Q: The target is a bacterial GIY-YIG nuclease family protein: MTETRLEGPFRLTVDEIDSAIGAKTAGTFAIGHVDHLGRFVVQHVGRSDSDLRAQLRNKIGAEPYFKHLCFGTPKEAFEKECELFHAFQPPGNFLHPERPPGTDWKCPCCLVMSFRR

The starting binder is a nanobody: ELQLVESGGGLVQAGGSLTVSCAASGFTFSLWNMGWSRQAPGKERELVAMISYSGRTNYADTVEGRFTISRDNAKNTLYLQMNSLKPEDTAMYYCVAYYAVVDGSDGIGSEYWGQGTQVTVSG

Modelled complex:
């Protein structure tokens, strides 16, 4: 069990994205659907290093709902994306999140190497 | 009780073909994401292919173009068709079922593995 701190779910629409995220910011998201028990089923996780609203707008139509968390730095967003990736192994995320070129960021969940269970 | 039972493994010559199957029970198969992972001797497990509840597929670069994942929701069965087999494909092949949810603030990833079926490719 992982404490996600993700806000939502919100409908994956322009109006809901703009209402939920007030500014250009780094952040991490999950998209998916809601099951018959009211739980958010995770299908894809991702991040934006600079503009979470723009990234989510590019996902409109892929799944009906999103959850998100904004961060002050893109490193925080990368680390959160890694946590969600390892916690959920979503079908939309075949490969481990990549750090930006020129950074030495490390996944907080990988000790020596990326493992898929 | 959730069960995943693989079958169809065996010995095949390089360049040959083989289909492995996974019979699933104890959960609503059509709602779950499914995949195949493999482990060769002395190597780490490798995700080979995934198929989502909605039918979207993804493949490892090492098998793309040669392997095809599919599901039959009416029969609760997952398949992996393997063509143009290479000795490097020799491994134990595992059926894996995935269901990941967020309930409130808590994330719960469910991942269940079968016992595997051995595929051996001789050159």

How does it sit on the target?

A: Every structure and outcome here is a computed prediction, with no laboratory measurement behind it. Residues are numbered sequentially along each chain, not by an antibody scheme.

The binder's CDR3 loop runs along a target strand, with A100 and V102 forming backbone hydrogen bonds to target V42 and F40, then continues along the target's N-terminus. In CDR2, Y53 and R56 reach target E63. Binder N33, M50 and S52 gather around target P91, while framework residues L47 and A60 rest against target F94.

Q: What does N33Y, in CDR1, do?

A: Predicted binding is much weaker than for the starting design. The asparagine lies against target P91, whereas the tyrosine mutant has no reliable placement on the target. A large ring may simply not fit beside that proline.

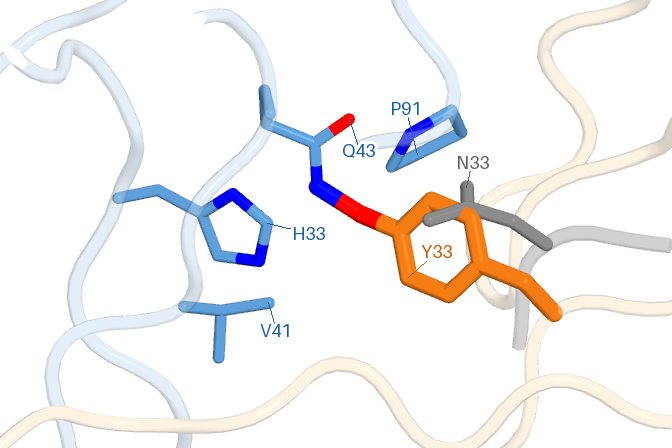
N33Y, with the old side chain in gray, the new one in orange, and target H33, V41, Q43 and P91 in blue. Each close-up shows one of several predicted models, with close polar atoms joined by dashes; the description keeps to bonds found in a majority of the models.

Q: And V102I, in CDR3?

A: It strengthens predicted binding, and this mutant becomes the running best. Isoleucine keeps valine's contacts with target T4, F40, K67 and F88, along with the backbone bond to F40, and also reaches V42. Its extra carbon probably fills this largely hydrophobic pocket more completely. Elsewhere, binder R56 gains contact with target A62.

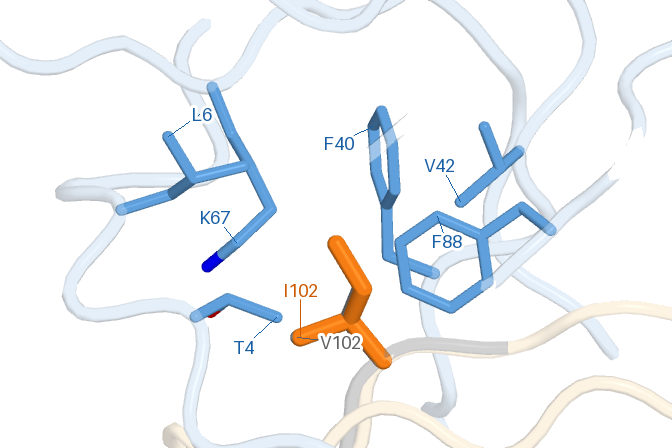
V102I among target T4, L6, F40, V42, K67 and F88.

Q: With I102 carried forward, how does N33D fare?

A: This mutant is predicted to bind much more weakly. In the running best, N33 hydrogen-bonds to target Q43 and touches P91; with aspartate, no dependable binding arrangement emerges. The two side chains are nearly the same size, so the likely difficulty is a negative charge that these surroundings do not compensate.

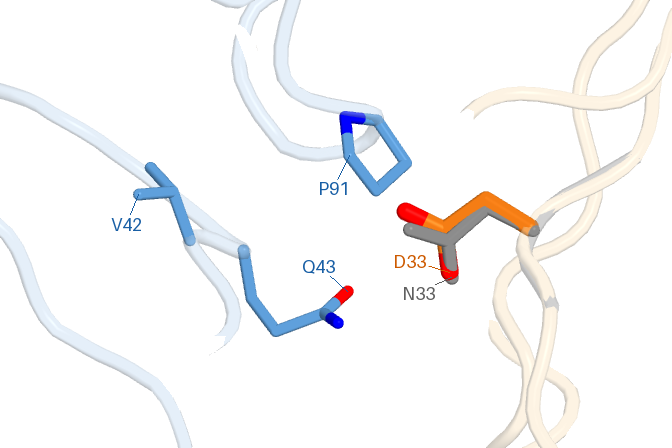
N33D laid onto the earlier design's pose, beside target V42, Q43 and P91.

Q: What about Y53S, in CDR2?

A: Predicted binding is weaker, so tyrosine stays. Y53 hydrogen-bonds to target H33 and E63 and lies against both, as well as Q43. Serine only grazes Q43. It has a hydroxyl too, but apparently lacks the reach and surface that the ring provides. A new contact between binder V101 and target F40 does not make up the difference.

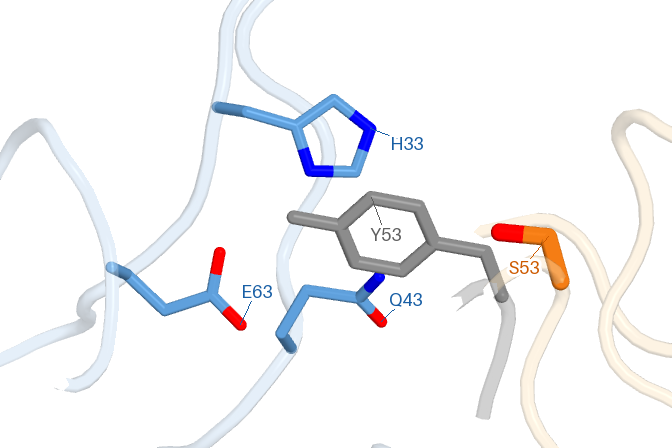
Y53S with target H33, Q43 and E63.

Q: How does G109Y, further along CDR3, compare?

A: It weakens predicted binding and is dropped. Glycine scarcely meets target A87 and F88, while tyrosine presses against F88 and Q89. However, binder M50 loses target F94, and binder I108 loses target M1. In this sequence, making room for the ring may disturb other parts of the interface.

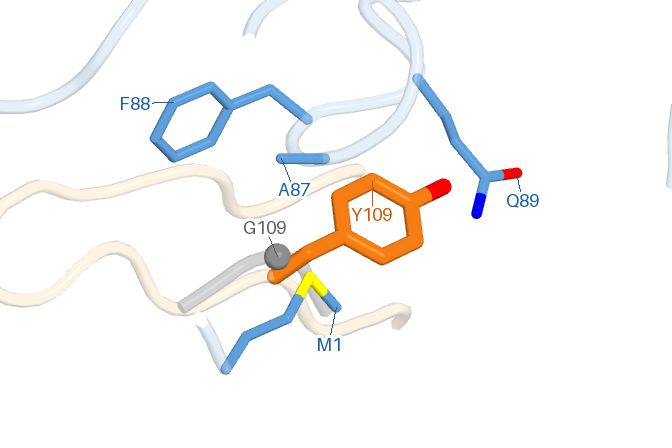
G109Y with target M1, A87, F88 and Q89.

Q: What happens when Y53F is combined with S105G in CDR3?

A: Modelled binding becomes much weaker, and neither mutation is kept. Phenylalanine still touches target H33 and Q43 but, without the hydroxyl, loses the hydrogen bonds to target H33 and E63. Glycine retains serine's backbone bonds to target T4, though it could loosen the loop. Binder R56 and I108 also lose contact with target A62 and M1, respectively. The missing hydroxyl is a plausible cause, but this mutant cannot separate the two mutations.

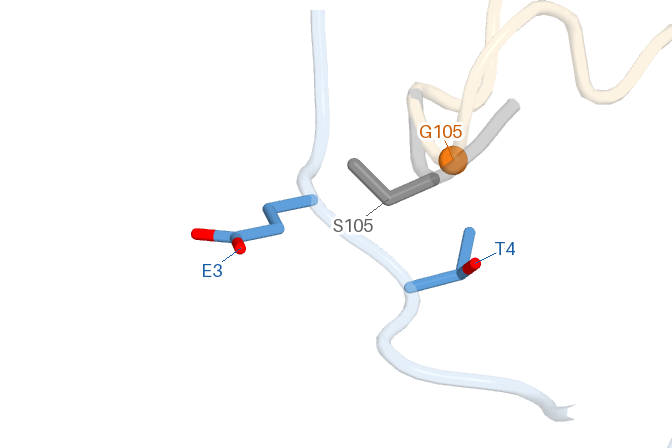
S105G beside target E3 and T4.

Q: And N33D together with Y98R, in CDR3?

A: Predicted binding is much stronger, making this the running best. D33 hydrogen-bonds to target Q43 and touches P91, just as asparagine does. Where Y98 only brushes target Q89, arginine lies against it and forms a hydrogen bond.

Since N33D alone is so unfavorable, its effect depends on position 98. Arginine's positive charge may balance the aspartate, though that is an inference, and Y98R has not been assessed alone at this point.

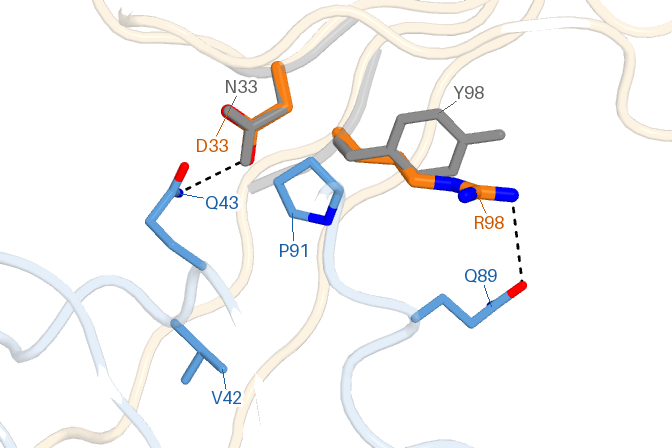
N33D and Y98R with target V42, Q43, Q89 and P91.

Q: The running best now has D33, R98 and I102. What does D103W do in CDR3?

A: It makes predicted binding much weaker. D103 sits against target R39, and the tryptophan mutant cannot be placed with confidence. A small acidic side chain plausibly suits that positively charged neighbor better than a bulky, neutral ring system does.

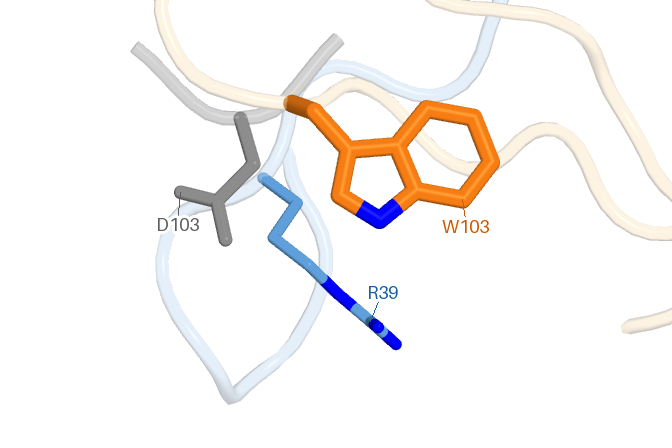
D103W laid onto the earlier design's pose, next to target R39.

Q: What about D33N paired with Y53S?

A: The pair is predicted to bind much more weakly and is set aside. N33 preserves the contacts with target Q43 and P91. Serine gives up tyrosine's hydrogen bonds to target H33 and E63 and hardly reaches H33 or Q43, although binder V101 gains target F40. The result agrees with Y53S alone, but removing the charge at binder position 33 may contribute too.

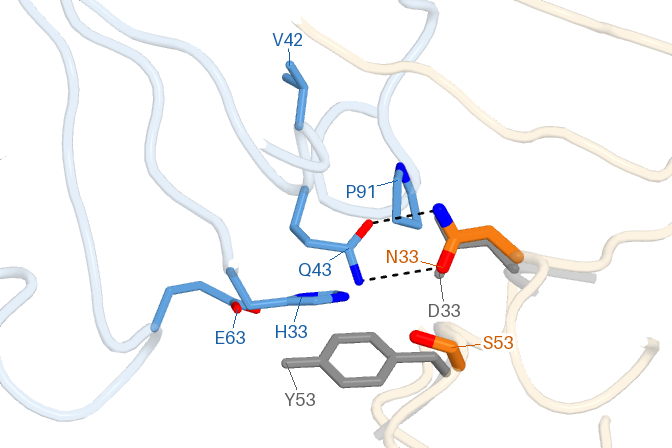
D33N and Y53S with target H33, V42, Q43, E63 and P91.

Q: How does I102S turn out?

A: Expected binding is much weaker. Isoleucine nestles among target T4, F40, V42, K67 and F88, while the serine mutant finds no convincing position on the target. A short polar side chain would probably leave that pocket underfilled, and may make the adjoining backbone pairing harder to hold.

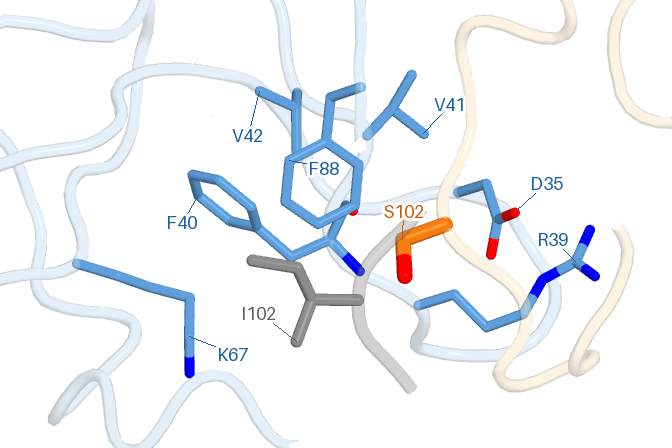
I102S laid onto the earlier design's pose, with target residues including F40, V42, K67 and F88.

Q: And G109V?

A: Predicted binding is stronger, and V109 joins the running best. Glycine has no consistent target contact here, whereas valine rests on target F88, a natural hydrophobic partner. Binder R98 trades its hydrogen bond to target Q89 for one to the F88 backbone. Binder V101 gains target F40, and binder R56 loses a bond to the backbone of target A62. The added nonpolar contact, perhaps with a stiffer loop, is a reasonable explanation.

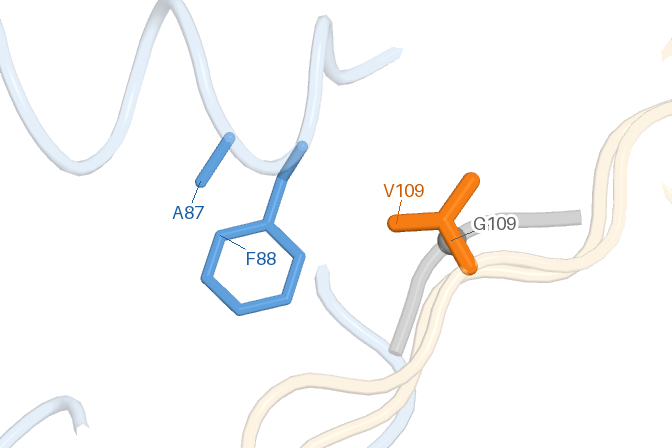
G109V beside target A87 and F88.

Q: What is the effect of N58G, in CDR2?

A: Predicted binding is about the same, and the running best keeps N58. Asparagine hydrogen-bonds to the backbone of target P91 and lies against F94, while glycine just skims F94. The contacts do not explain why that loss costs so little.

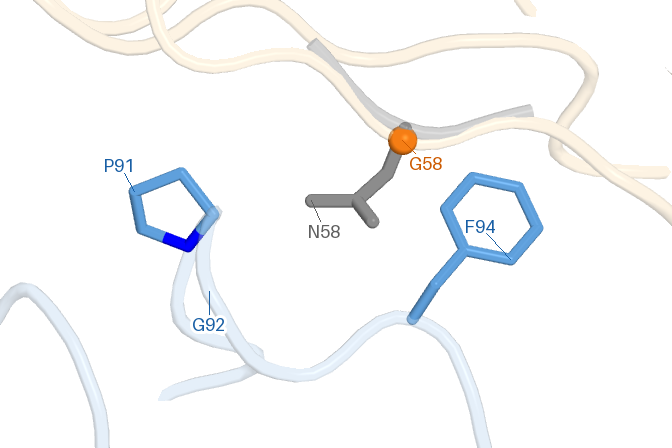
N58G with target P91, G92 and F94.

Q: What does D33N do on its own?

A: It weakens predicted binding, so D33 stays. Both residues hydrogen-bond to target Q43 and touch P91. The mutant even adds bonds from binder R56 and R98 to the backbones of target A62 and Q89, so target contacts do not account for the result. Charge balance within the binder would fit, since asparagine is favored alongside Y98 and aspartate alongside R98.

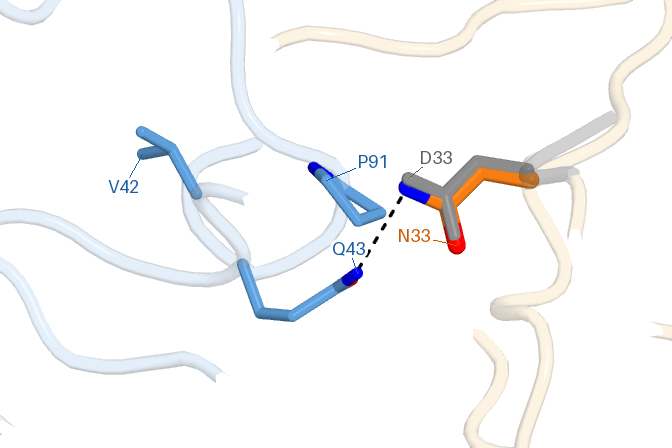
D33N with target V42, Q43 and P91.

Q: How about V109Y?

A: Predicted binding is essentially unchanged, and valine is retained. Tyrosine keeps the contact with target F88 and both touches and hydrogen-bonds to Q89. Binder R98 switches its bond from the target's F88 backbone to Q89, and binder R56 gains contact and a hydrogen bond with target A62. These additions bring no net benefit. Still, tyrosine matches valine here after losing to glycine in the binder with N33 and Y98, which suggests that its value depends on those residues.

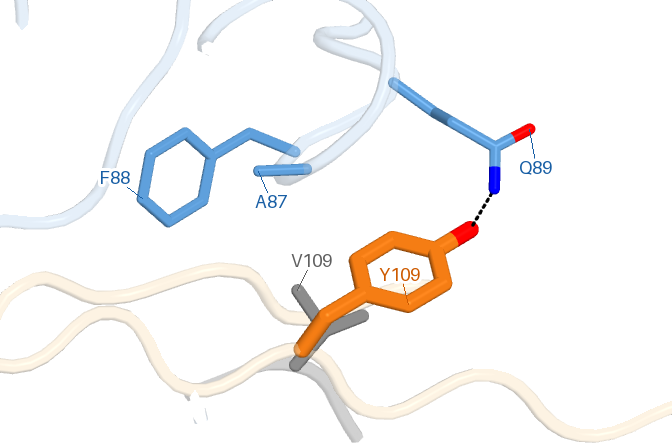
V109Y with target A87, F88 and Q89.

Q: And D33E?

A: This mutant has weaker predicted binding and is not kept. Glutamate preserves the charge, the bond to target Q43 and the contact with P91, but binder R98 no longer lies against target Q89. The longer acid may nudge the arginine out of place, so length appears to matter as well as charge.

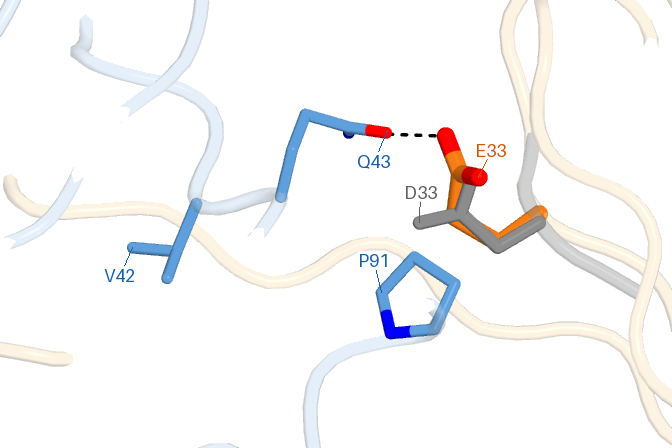
D33E beside target V42, Q43 and P91.

Q: What comes of Y53R together with G104Y in CDR3?

A: Together they make computed binding much weaker. Arginine keeps tyrosine's bond and contact with target H33 but loses E63 and Q43. G104 lightly touches target K67, and Y104 forms a backbone hydrogen bond to it. Binder S105 gains a bond to target E3, but binder D106 comes close to that same acid, where like charges could repel. Binder V101 also loses target F40. Either mutation could be responsible, and neither is carried forward.

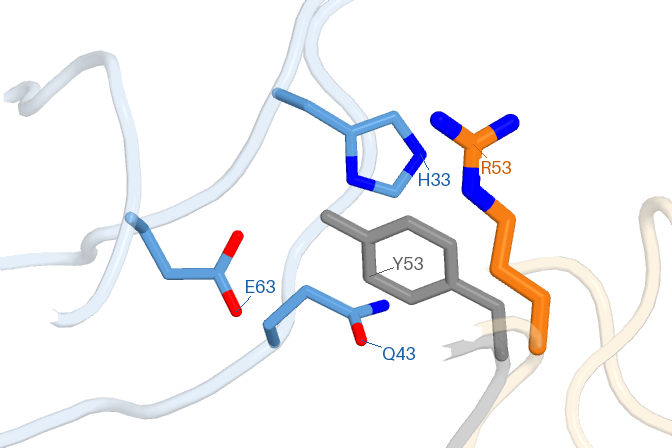
Y53R with target H33, Q43 and E63.

Q: How does I102H compare?

A: Predicted binding is weaker, so isoleucine stays. Histidine keeps the backbone bond to target F40, adds hydrogen bonds to T4 and K67, and touches L6, but no longer packs against F40 or V42. Nearby, binder V101 and D103 lose contact with target F40 and R39, and binder S105 loses its backbone pairing with target T4. New polar bonds seem a poor exchange for a snug hydrophobic fit.

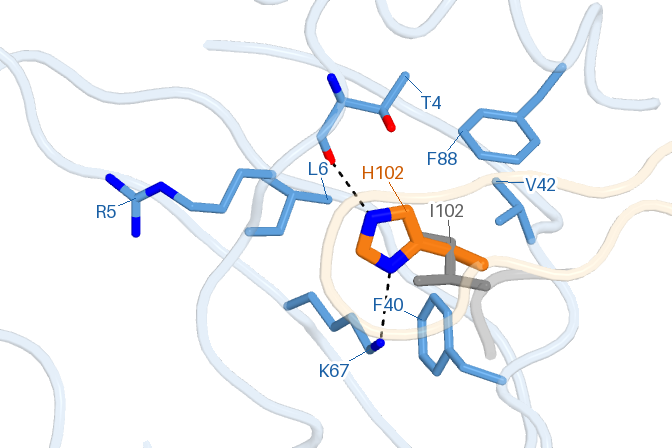
I102H among target T4, R5, L6, F40, V42, K67 and F88.

Q: Which design is best overall?

A: It is the one carrying N33D, Y98R, V102I and G109V. Its predicted binding is much stronger than that of the starting design, and its interface is modelled with confidence.

Its sequence is: ELQLVESGGGLVQAGGSLTVSCAASGFTFSLWDMGWSRQAPGKERELVAMISYSGRTNYADTVEGRFTISRDNAKNTLYLQMNSLKPEDTAMYYCVARYAVIDGSDGIVSEYWGQGTQVTVSG

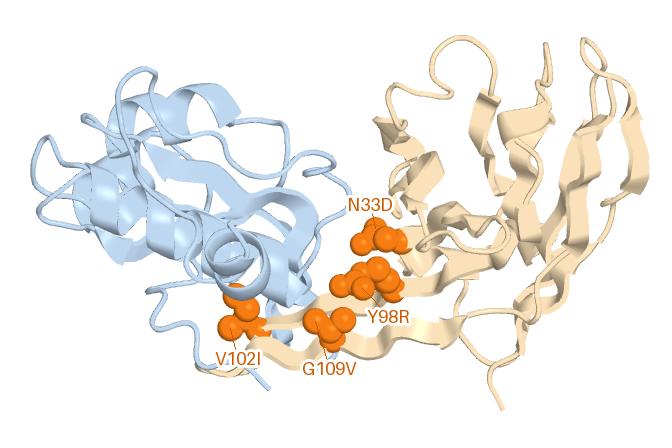
The whole final complex, with the target in pale blue, the binder in pale orange, and side chains that differ from the start as orange spheres.

Q: What does this target want from a binder?

A: The predictions favor a CDR3 that pairs its backbone with target F40 and V42 and fills the adjacent pocket with a branched hydrophobic side chain at position 102, preferably isoleucine. At binder position 53 they favor tyrosine, whose ring and hydroxyl together engage target H33, Q43 and E63.

They also favor binder D33 and R98 as a pair, with the short acid beside target Q43 and P91 and the arginine at target F88 and Q89. With that pair present, valine or tyrosine at binder position 109 can cover target F88. Binder N58 appears dispensable despite its contacts.

The predictions argue against tyrosine or glutamate at binder position 33, or aspartate there without R98. They also disfavor replacing Y53, putting serine or histidine at 102, and swapping D103 for tryptophan beside target R39. Added contacts alone do not ensure stronger predicted binding, especially when they displace existing ones.